Researcher: This site on LppJ, a mycobacterial lipoprotein, mixes aromatic rings with charged side chains and exposed backbone. A binder has to cover the rings while giving polar groups partners to replace the water they lose.

The target sequence is: MFPHRHDSGHSANPLSDEQAEAQVVDAAKQISQLVSLPDVYGGFAFQSCNDQGVPPYRGAVEMSFRLPLDDRKGYPAEVDPDAFFDQIAATMVAHGWADGPPPGLHPNGRVINSNGVMAIMSWGPSPGWSRIQLYGECRNLTDHRGDGKTSWKKITDQLHKG

The starting nanobody is: QVQLVESGGGLVQAGGSLRLSCAASGFTVSDHAMHWYRQAPGKEREWVAAISMGEGSTHYADSVKGRFTISRDNAKNTVYLQMNSLKPEDTAVYYCNVYDFDGSGGFVEYWGQGTQVTVSS

Modeller: All the structures and binding effects here are computed by a structure predictor, not measured at the bench. Numbering runs sequentially along each chain, with no antibody scheme. Substituted residues are always the binder's, and the partners they touch are the target's.

Researcher: Binder His32 in CDR1 and Phe107 in CDR3 both rest on target Tyr41, and Phe107 also meets Gly42 and Glu62. What do His32→Asn and Phe107→Leu do?

Modeller: Predicted affinity rises, and this becomes the parent sequence. Both new residues keep Tyr41, while Leu107 trades its other partners for Trp129. Binder Gly103 gains a backbone hydrogen bond with target Trp152, which may help offset lost bonds to target Arg66 and Ser64.

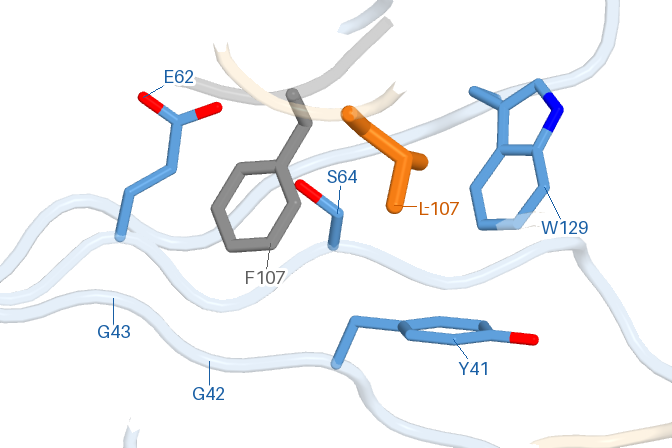
Phe107→Leu near Tyr41, Glu62 and Trp129, with the old side chain gray, the new one orange and target residues blue. The close-ups each come from a single predicted structure, whose polar contacts are dashed; a bond that most other predictions lack is treated as absent in the text.

Researcher: What about Asp31→Ser, Gly103→Ser and Ser104→Leu? Asp31 grazes Thr156 and Asp157, Gly103 has that backbone bond, and Ser104 has no regular partner.

Modeller: They give a predicted gain, and all three enter the parent sequence. Ser31 hydrogen-bonds to Asp157, plausibly replacing repulsion between two acids. Ser103 keeps the backbone bond, Leu104 brushes Ser151, and binder Phe101 now reaches target Glu62. No single substitution can be credited.

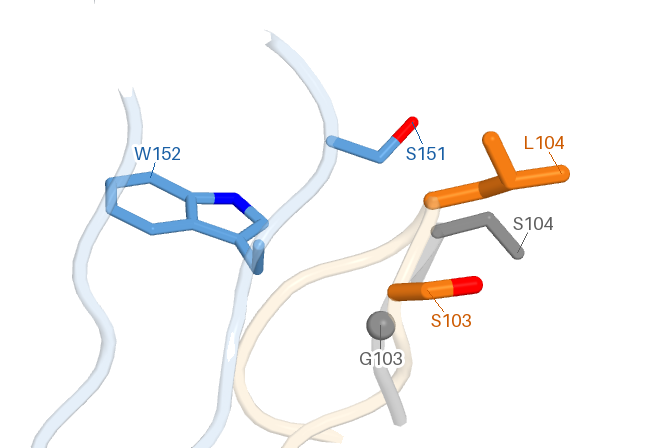
Gly103→Ser and Ser104→Leu beside target Ser151 and Trp152.

Researcher: Ala33 in CDR1 sits against Asp39 and makes a backbone hydrogen bond to Tyr41, while Leu107 touches Tyr41 and Trp129. How do Ala33→His and Leu107→Phe fare?

Modeller: Predicted affinity is far lower. Both rings touch more of the target, but binder Ser31 and Ser52 lose their hydrogen bonds, and binder Asn32 leaves Tyr41. The extra bulk may push these neighbors out of position.

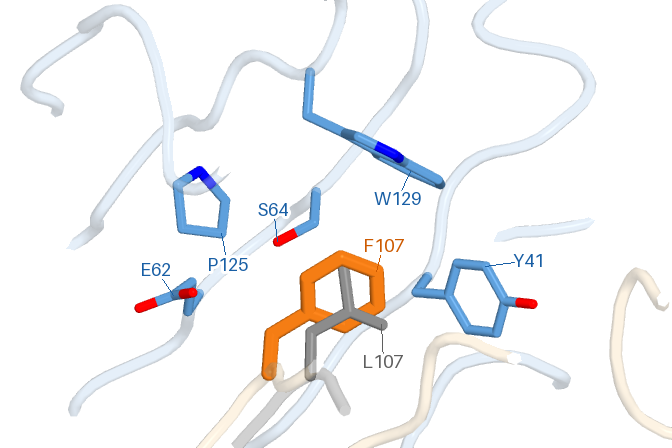
Leu107→Phe among target Tyr41, Ser64, Pro125 and Trp129.

Researcher: And Ser31→Pro, Ser103→Gly and Gly106→Pro? The serines bond to Asp157 and Trp152 respectively, and Gly106 in CDR3 skims Trp152.

Modeller: The predicted loss is large, and the binder cannot be placed reliably. Glycine at 103 supports the backbone bond in an earlier design, so the prolines, which restrict loop shape, are the likelier cause.

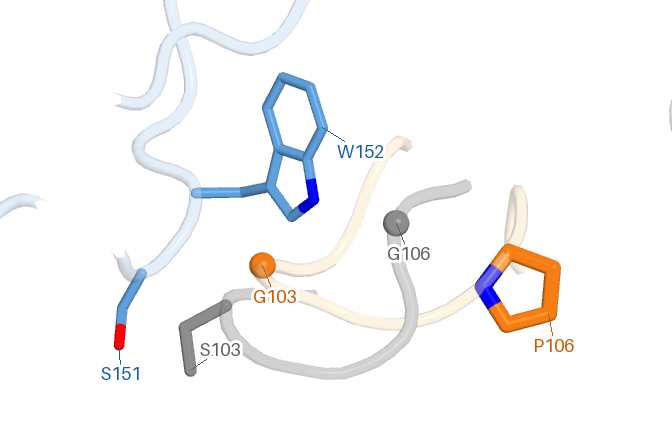
Ser103→Gly and Gly106→Pro near target Ser151 and Trp152.

Researcher: Phe101 in CDR3 lies across Tyr41, Gly42, Gly43, Glu62, Trp152 and Lys154. What happens with Phe101→Thr, plus Ala33→Ile beside Asp39 and Gly106→Asn beside Trp152?

Modeller: Predicted affinity falls steeply, leaving no trustworthy arrangement to inspect. The target's glycines leave a stretch of strand open to a flat ring, and threonine probably covers it poorly. Isoleucine may also crowd position 33.

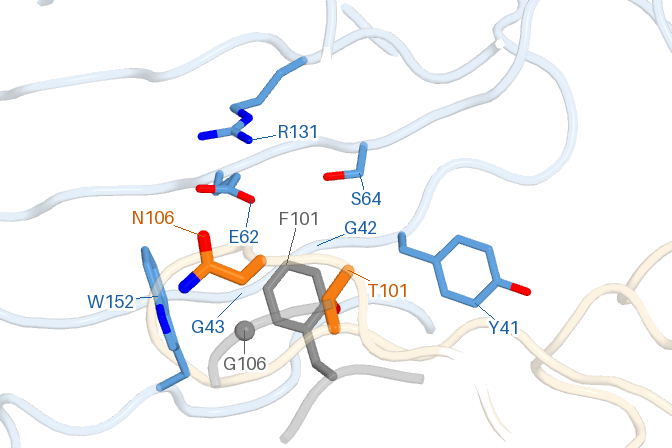
Phe101→Thr and Gly106→Asn, overlaid on the parent's pose, near target Gly42, Gly43 and Trp152.

Researcher: Take Ser31→Arg, Asp100→Glu and Asp102→Leu. Ser31 bonds to Asp157, while in CDR3 Asp100 forms a salt bridge with Lys154 and Asp102 just reaches Trp152.

Modeller: That combination is computed to be strongly unfavorable, and its geometry is uncertain. Arginine near an acid looks reasonable, and glutamate keeps the charge, but longer side chains may overshoot their partners. The effect of Leu102 cannot be separated out.

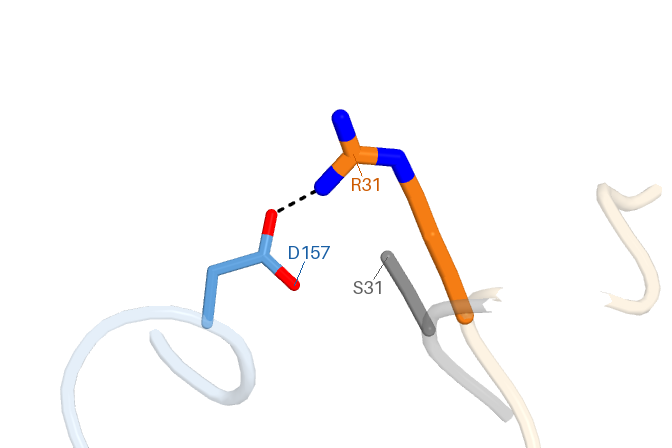
Ser31→Arg beside target Asp157.

Researcher: Tyr99 in CDR3 contacts Tyr41, Arg66 and Trp129, with a backbone bond to Tyr41 and a hydrogen bond to Trp129. What of Tyr99→Ala, with Phe101→Arg over the glycine strand and Gly106→Ala by Trp152?

Modeller: Predicted affinity is lower. Ala99 keeps the backbone bond but loses the bond to Trp129, and binder Ser31 lets go of Asp157. Arg101 makes a salt bridge with Glu62 and several hydrogen bonds, and binder Glu109 pairs with target Arg66. These polar contacts apparently fail to make up for two aromatic rings.

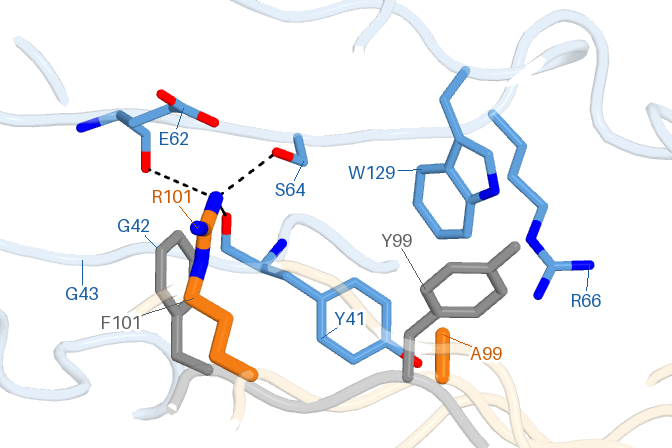
Phe101→Arg and Tyr99→Ala with target Tyr41, Glu62, Ser64 and Trp129.

Researcher: How about Ser31→Gly, Ala50→Leu and Leu107→Ala? Ser31 holds Asp157, Ala50 in CDR2 has no consistent contact, and Leu107 spans Tyr41 and Trp129.

Modeller: A large predicted loss follows, without a dependable model of the complex. Glycine lacks serine's hydroxyl and alanine offers the rings less surface, so both may weaken contacts. Leu50 might also lack room.

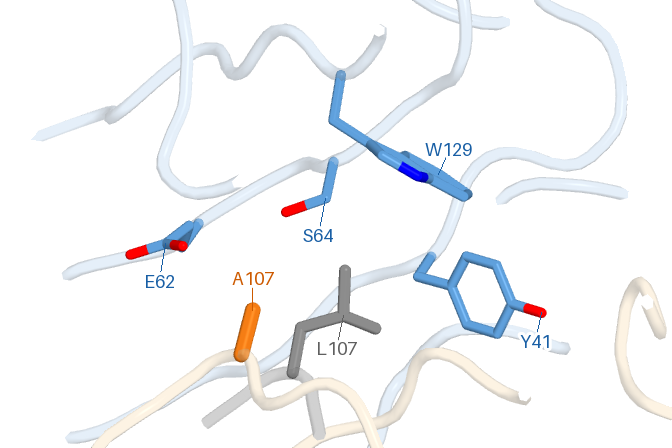
Leu107→Ala near target Tyr41 and Trp129.

Researcher: Within CDR3, Asp100 pairs with Lys154, Ser103 bonds to Trp152 and Leu104 brushes Ser151. What comes of Asp100→Ala, Ser103→Gly and Leu104→Arg?

Modeller: Predicted affinity falls sharply, and the new contacts cannot be read with confidence. Alanine cannot form the salt bridge, and a more positive loop may be poorly suited to the area around Lys154.

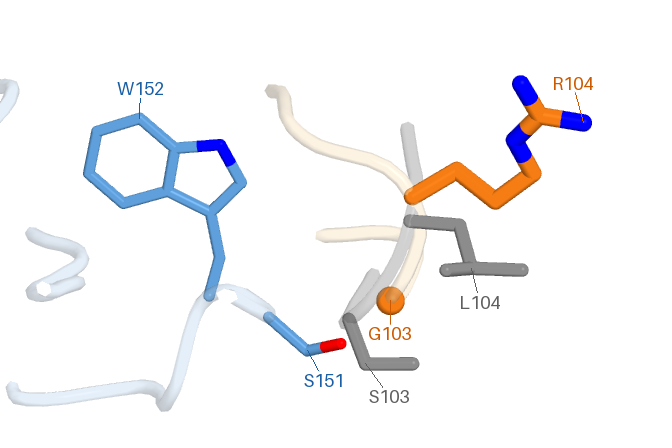
Ser103→Gly and Leu104→Arg beside target Ser151 and Trp152.

Researcher: Consider Ala33→Thr, Asp100→Gln and Phe101→Leu, where the old residues meet Asp39, Lys154 and the glycine strand, respectively.

Modeller: This design has much lower predicted affinity and no well-defined placement. Glutamine lacks the charge, leucine is hydrophobic but not flat, and threonine adds a branch close to the backbone. Any of these could contribute.

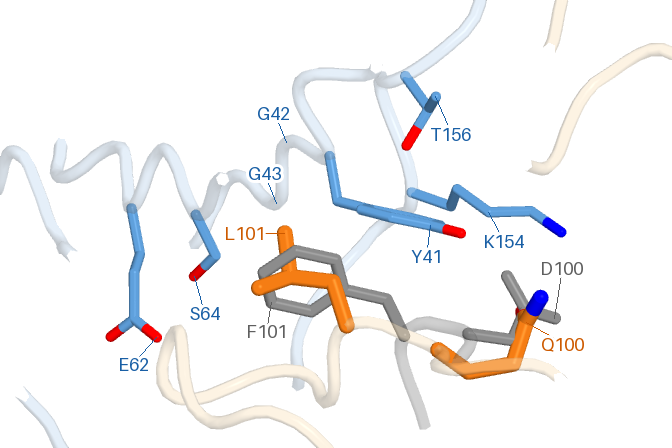
Phe101→Leu and Asp100→Gln, superimposed on the parent's pose, near target Gly42, Gly43 and Lys154.

Researcher: Met53 in CDR2 nestles among Asp39, Tyr41, Thr156 and His160, with a backbone bond to Asp39. What about Met53→Ser, alongside Ser31→Lys at Asp157 and Gly106→Ile at Trp152?

Modeller: Together they are computed to be highly unfavorable, and the binding mode is unresolved. Serine probably leaves methionine's space unfilled, while the other two substitutions may crowd spots held by small residues.

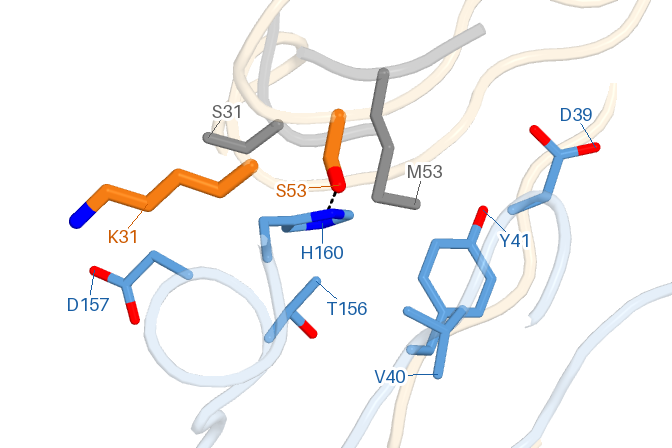
Met53→Ser and Ser31→Lys among target Asp39, Tyr41, Asp157 and His160.

Researcher: Asn32, Tyr99 and Phe101 all touch Tyr41. How does a design with Asn32→Thr, Tyr99→Gln and Phe101→Gly compare?

Modeller: Its predicted affinity is far lower, and no convincing complex emerges. Removing both rings probably strips away much of the packing around Tyr41, although Thr32 could play a part.

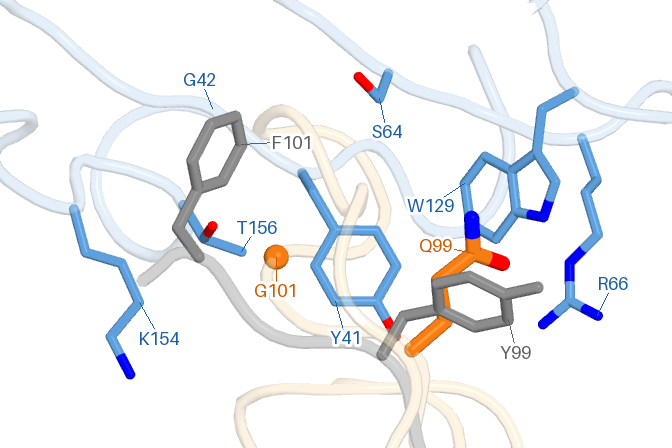
Tyr99→Gln and Phe101→Gly, laid onto the parent's pose, near target Tyr41, Gly42 and Trp129.

Researcher: Ser52 in CDR2 hydrogen-bonds to Asp39, which Ala33 also touches, and Ser103 bonds to Trp152. What do Ala33→Ser, Ser52→Thr and Ser103→Gly give?

Modeller: They give a large predicted loss. Ser33 gains a hydrogen bond to Asp39, but Thr52 disengages and binder Met53 loses its backbone bond there. Binder Phe101 also leaves Glu62 and Lys154, though Gly103 keeps its bond. Even small additions seem able to upset the network around Asp39.

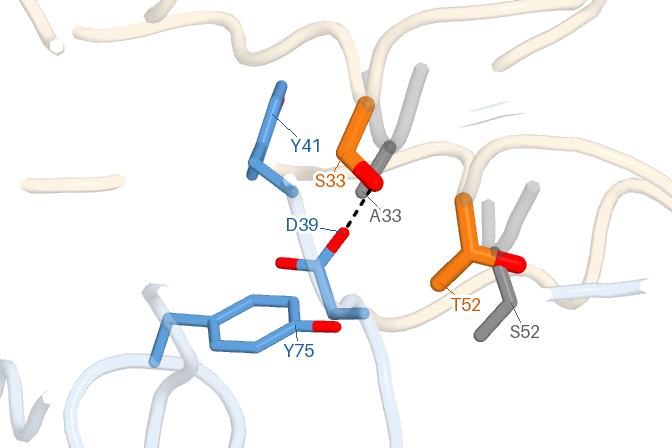
Ala33→Ser and Ser52→Thr near target Asp39, Tyr41 and Tyr75.

Researcher: And Ser30→Arg and Met34→Ile in CDR1, with Gly105→Ser in CDR3? None of the old residues touches the target consistently.

Modeller: Predicted affinity is higher, so this becomes the parent sequence. The new residues make no lasting target contact either, so contacts do not explain the gain. An effect on loop shape or overall charge is possible.

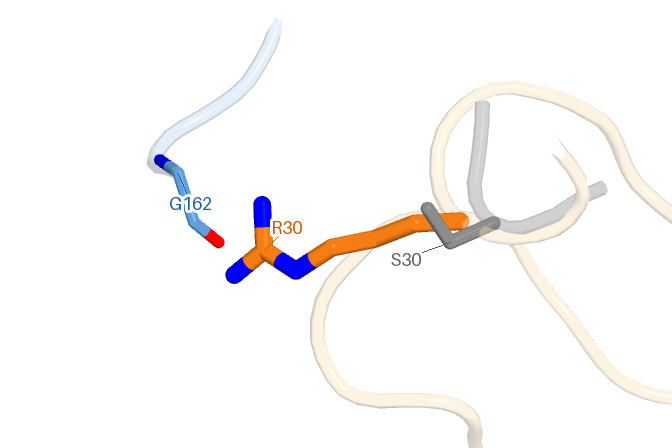
Ser30→Arg, shown with target Gly162.

Researcher: What about Arg30→Ser, His59→Glu and Tyr99→Arg? Arg30 has no fixed partner, His59 in CDR2 rests on Leu69, and Tyr99 bonds to both Tyr41 and Trp129.

Modeller: Predicted affinity falls a long way. Glu59 forms a salt bridge with Arg66 and Arg99 bonds to Ser126, but both hydrogen bonds made by Tyr99 disappear. Binder Ser31 also loses Asp157, and binder Leu107 loses Trp129. Again, a new charge pair seems not to repay the disruption.

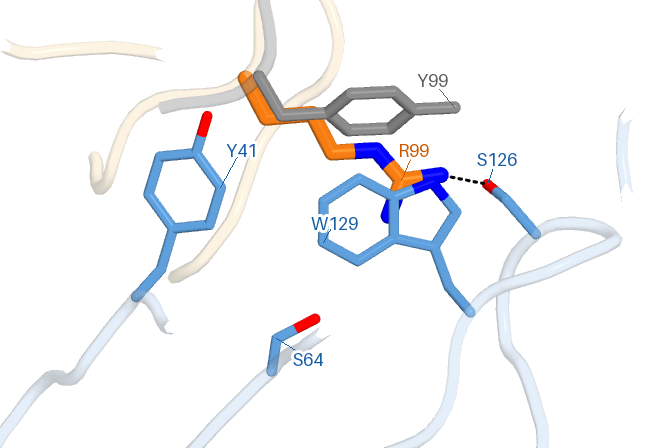
Tyr99→Arg among target Tyr41, Ser126 and Trp129.

Researcher: With Ser52 bonded to Asp39, His59 on Leu69 and Phe101 over the glycine strand, how do Ser52→His, His59→Lys and Phe101→Ser fare?

Modeller: The set is computed to be very unfavorable, with the binder's position left uncertain. Losing the ring at 101 and enlarging residue 52 are both plausible causes, consistent with the other substitutions at those positions.

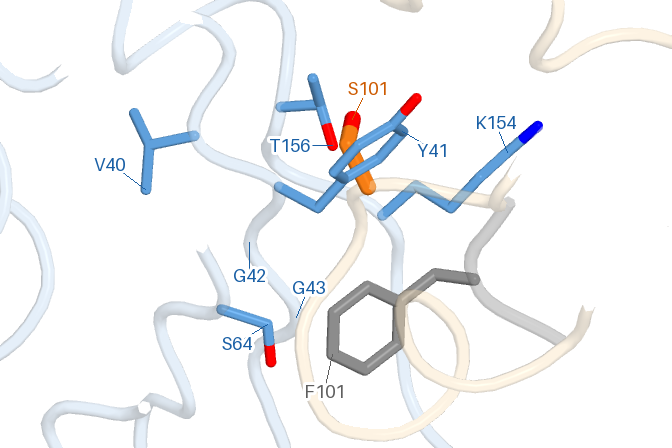
Phe101→Ser, overlaid on the parent's pose, near target Tyr41, Gly42, Gly43 and Lys154.

Researcher: Which design comes out best overall?

Modeller: The one carrying Ser30→Arg, Asp31→Ser, His32→Asn, Met34→Ile, Gly103→Ser, Ser104→Leu, Gly105→Ser and Phe107→Leu. Its predicted affinity is far higher than the starting nanobody's, and its interface is modelled with confidence.

Its sequence is: QVQLVESGGGLVQAGGSLRLSCAASGFTVRSNAIHWYRQAPGKEREWVAAISMGEGSTHYADSVKGRFTISRDNAKNTVYLQMNSLKPEDTAVYYCNVYDFDSLSGLVEYWGQGTQVTVSS

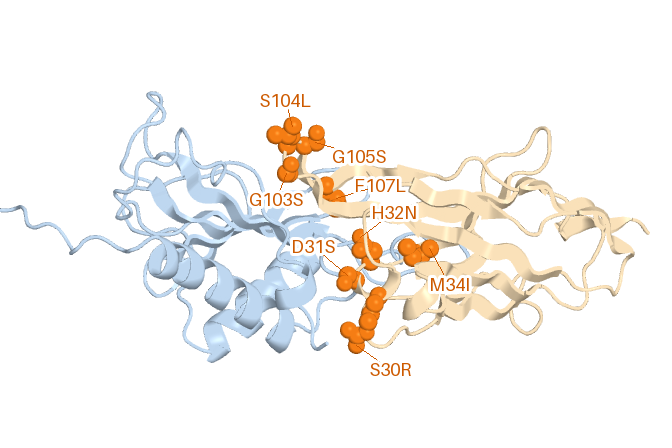
The whole final complex, with the target pale blue, the binder pale orange and side chains that differ from the start as orange spheres.

Researcher: So what does this target want from a binder?

Modeller: The predictions favor hydrophobic cover around target Tyr41. The binder supplies it with flat Phe101 over the glycine strand, aromatic Tyr99 and medium-sized Leu107 against target Trp129, and long Met53 reaching target Thr156 and His160.

Around that core, they favor short side chains in well-placed contacts: binder Ala33 and Ser52 at target Asp39, binder Ser31 at target Asp157, and acidic binder Asp100 at target Lys154. Binder residue 103 holds target Trp152 through its backbone, which either serine or glycine can do.

They disfavor added bulk at binder positions 33 and 52, replacing Gly106, prolines at 31 and 106, and trading the aromatic rings for salt bridges. Because the substitutions come in groups, each preference is an inference from combined effects.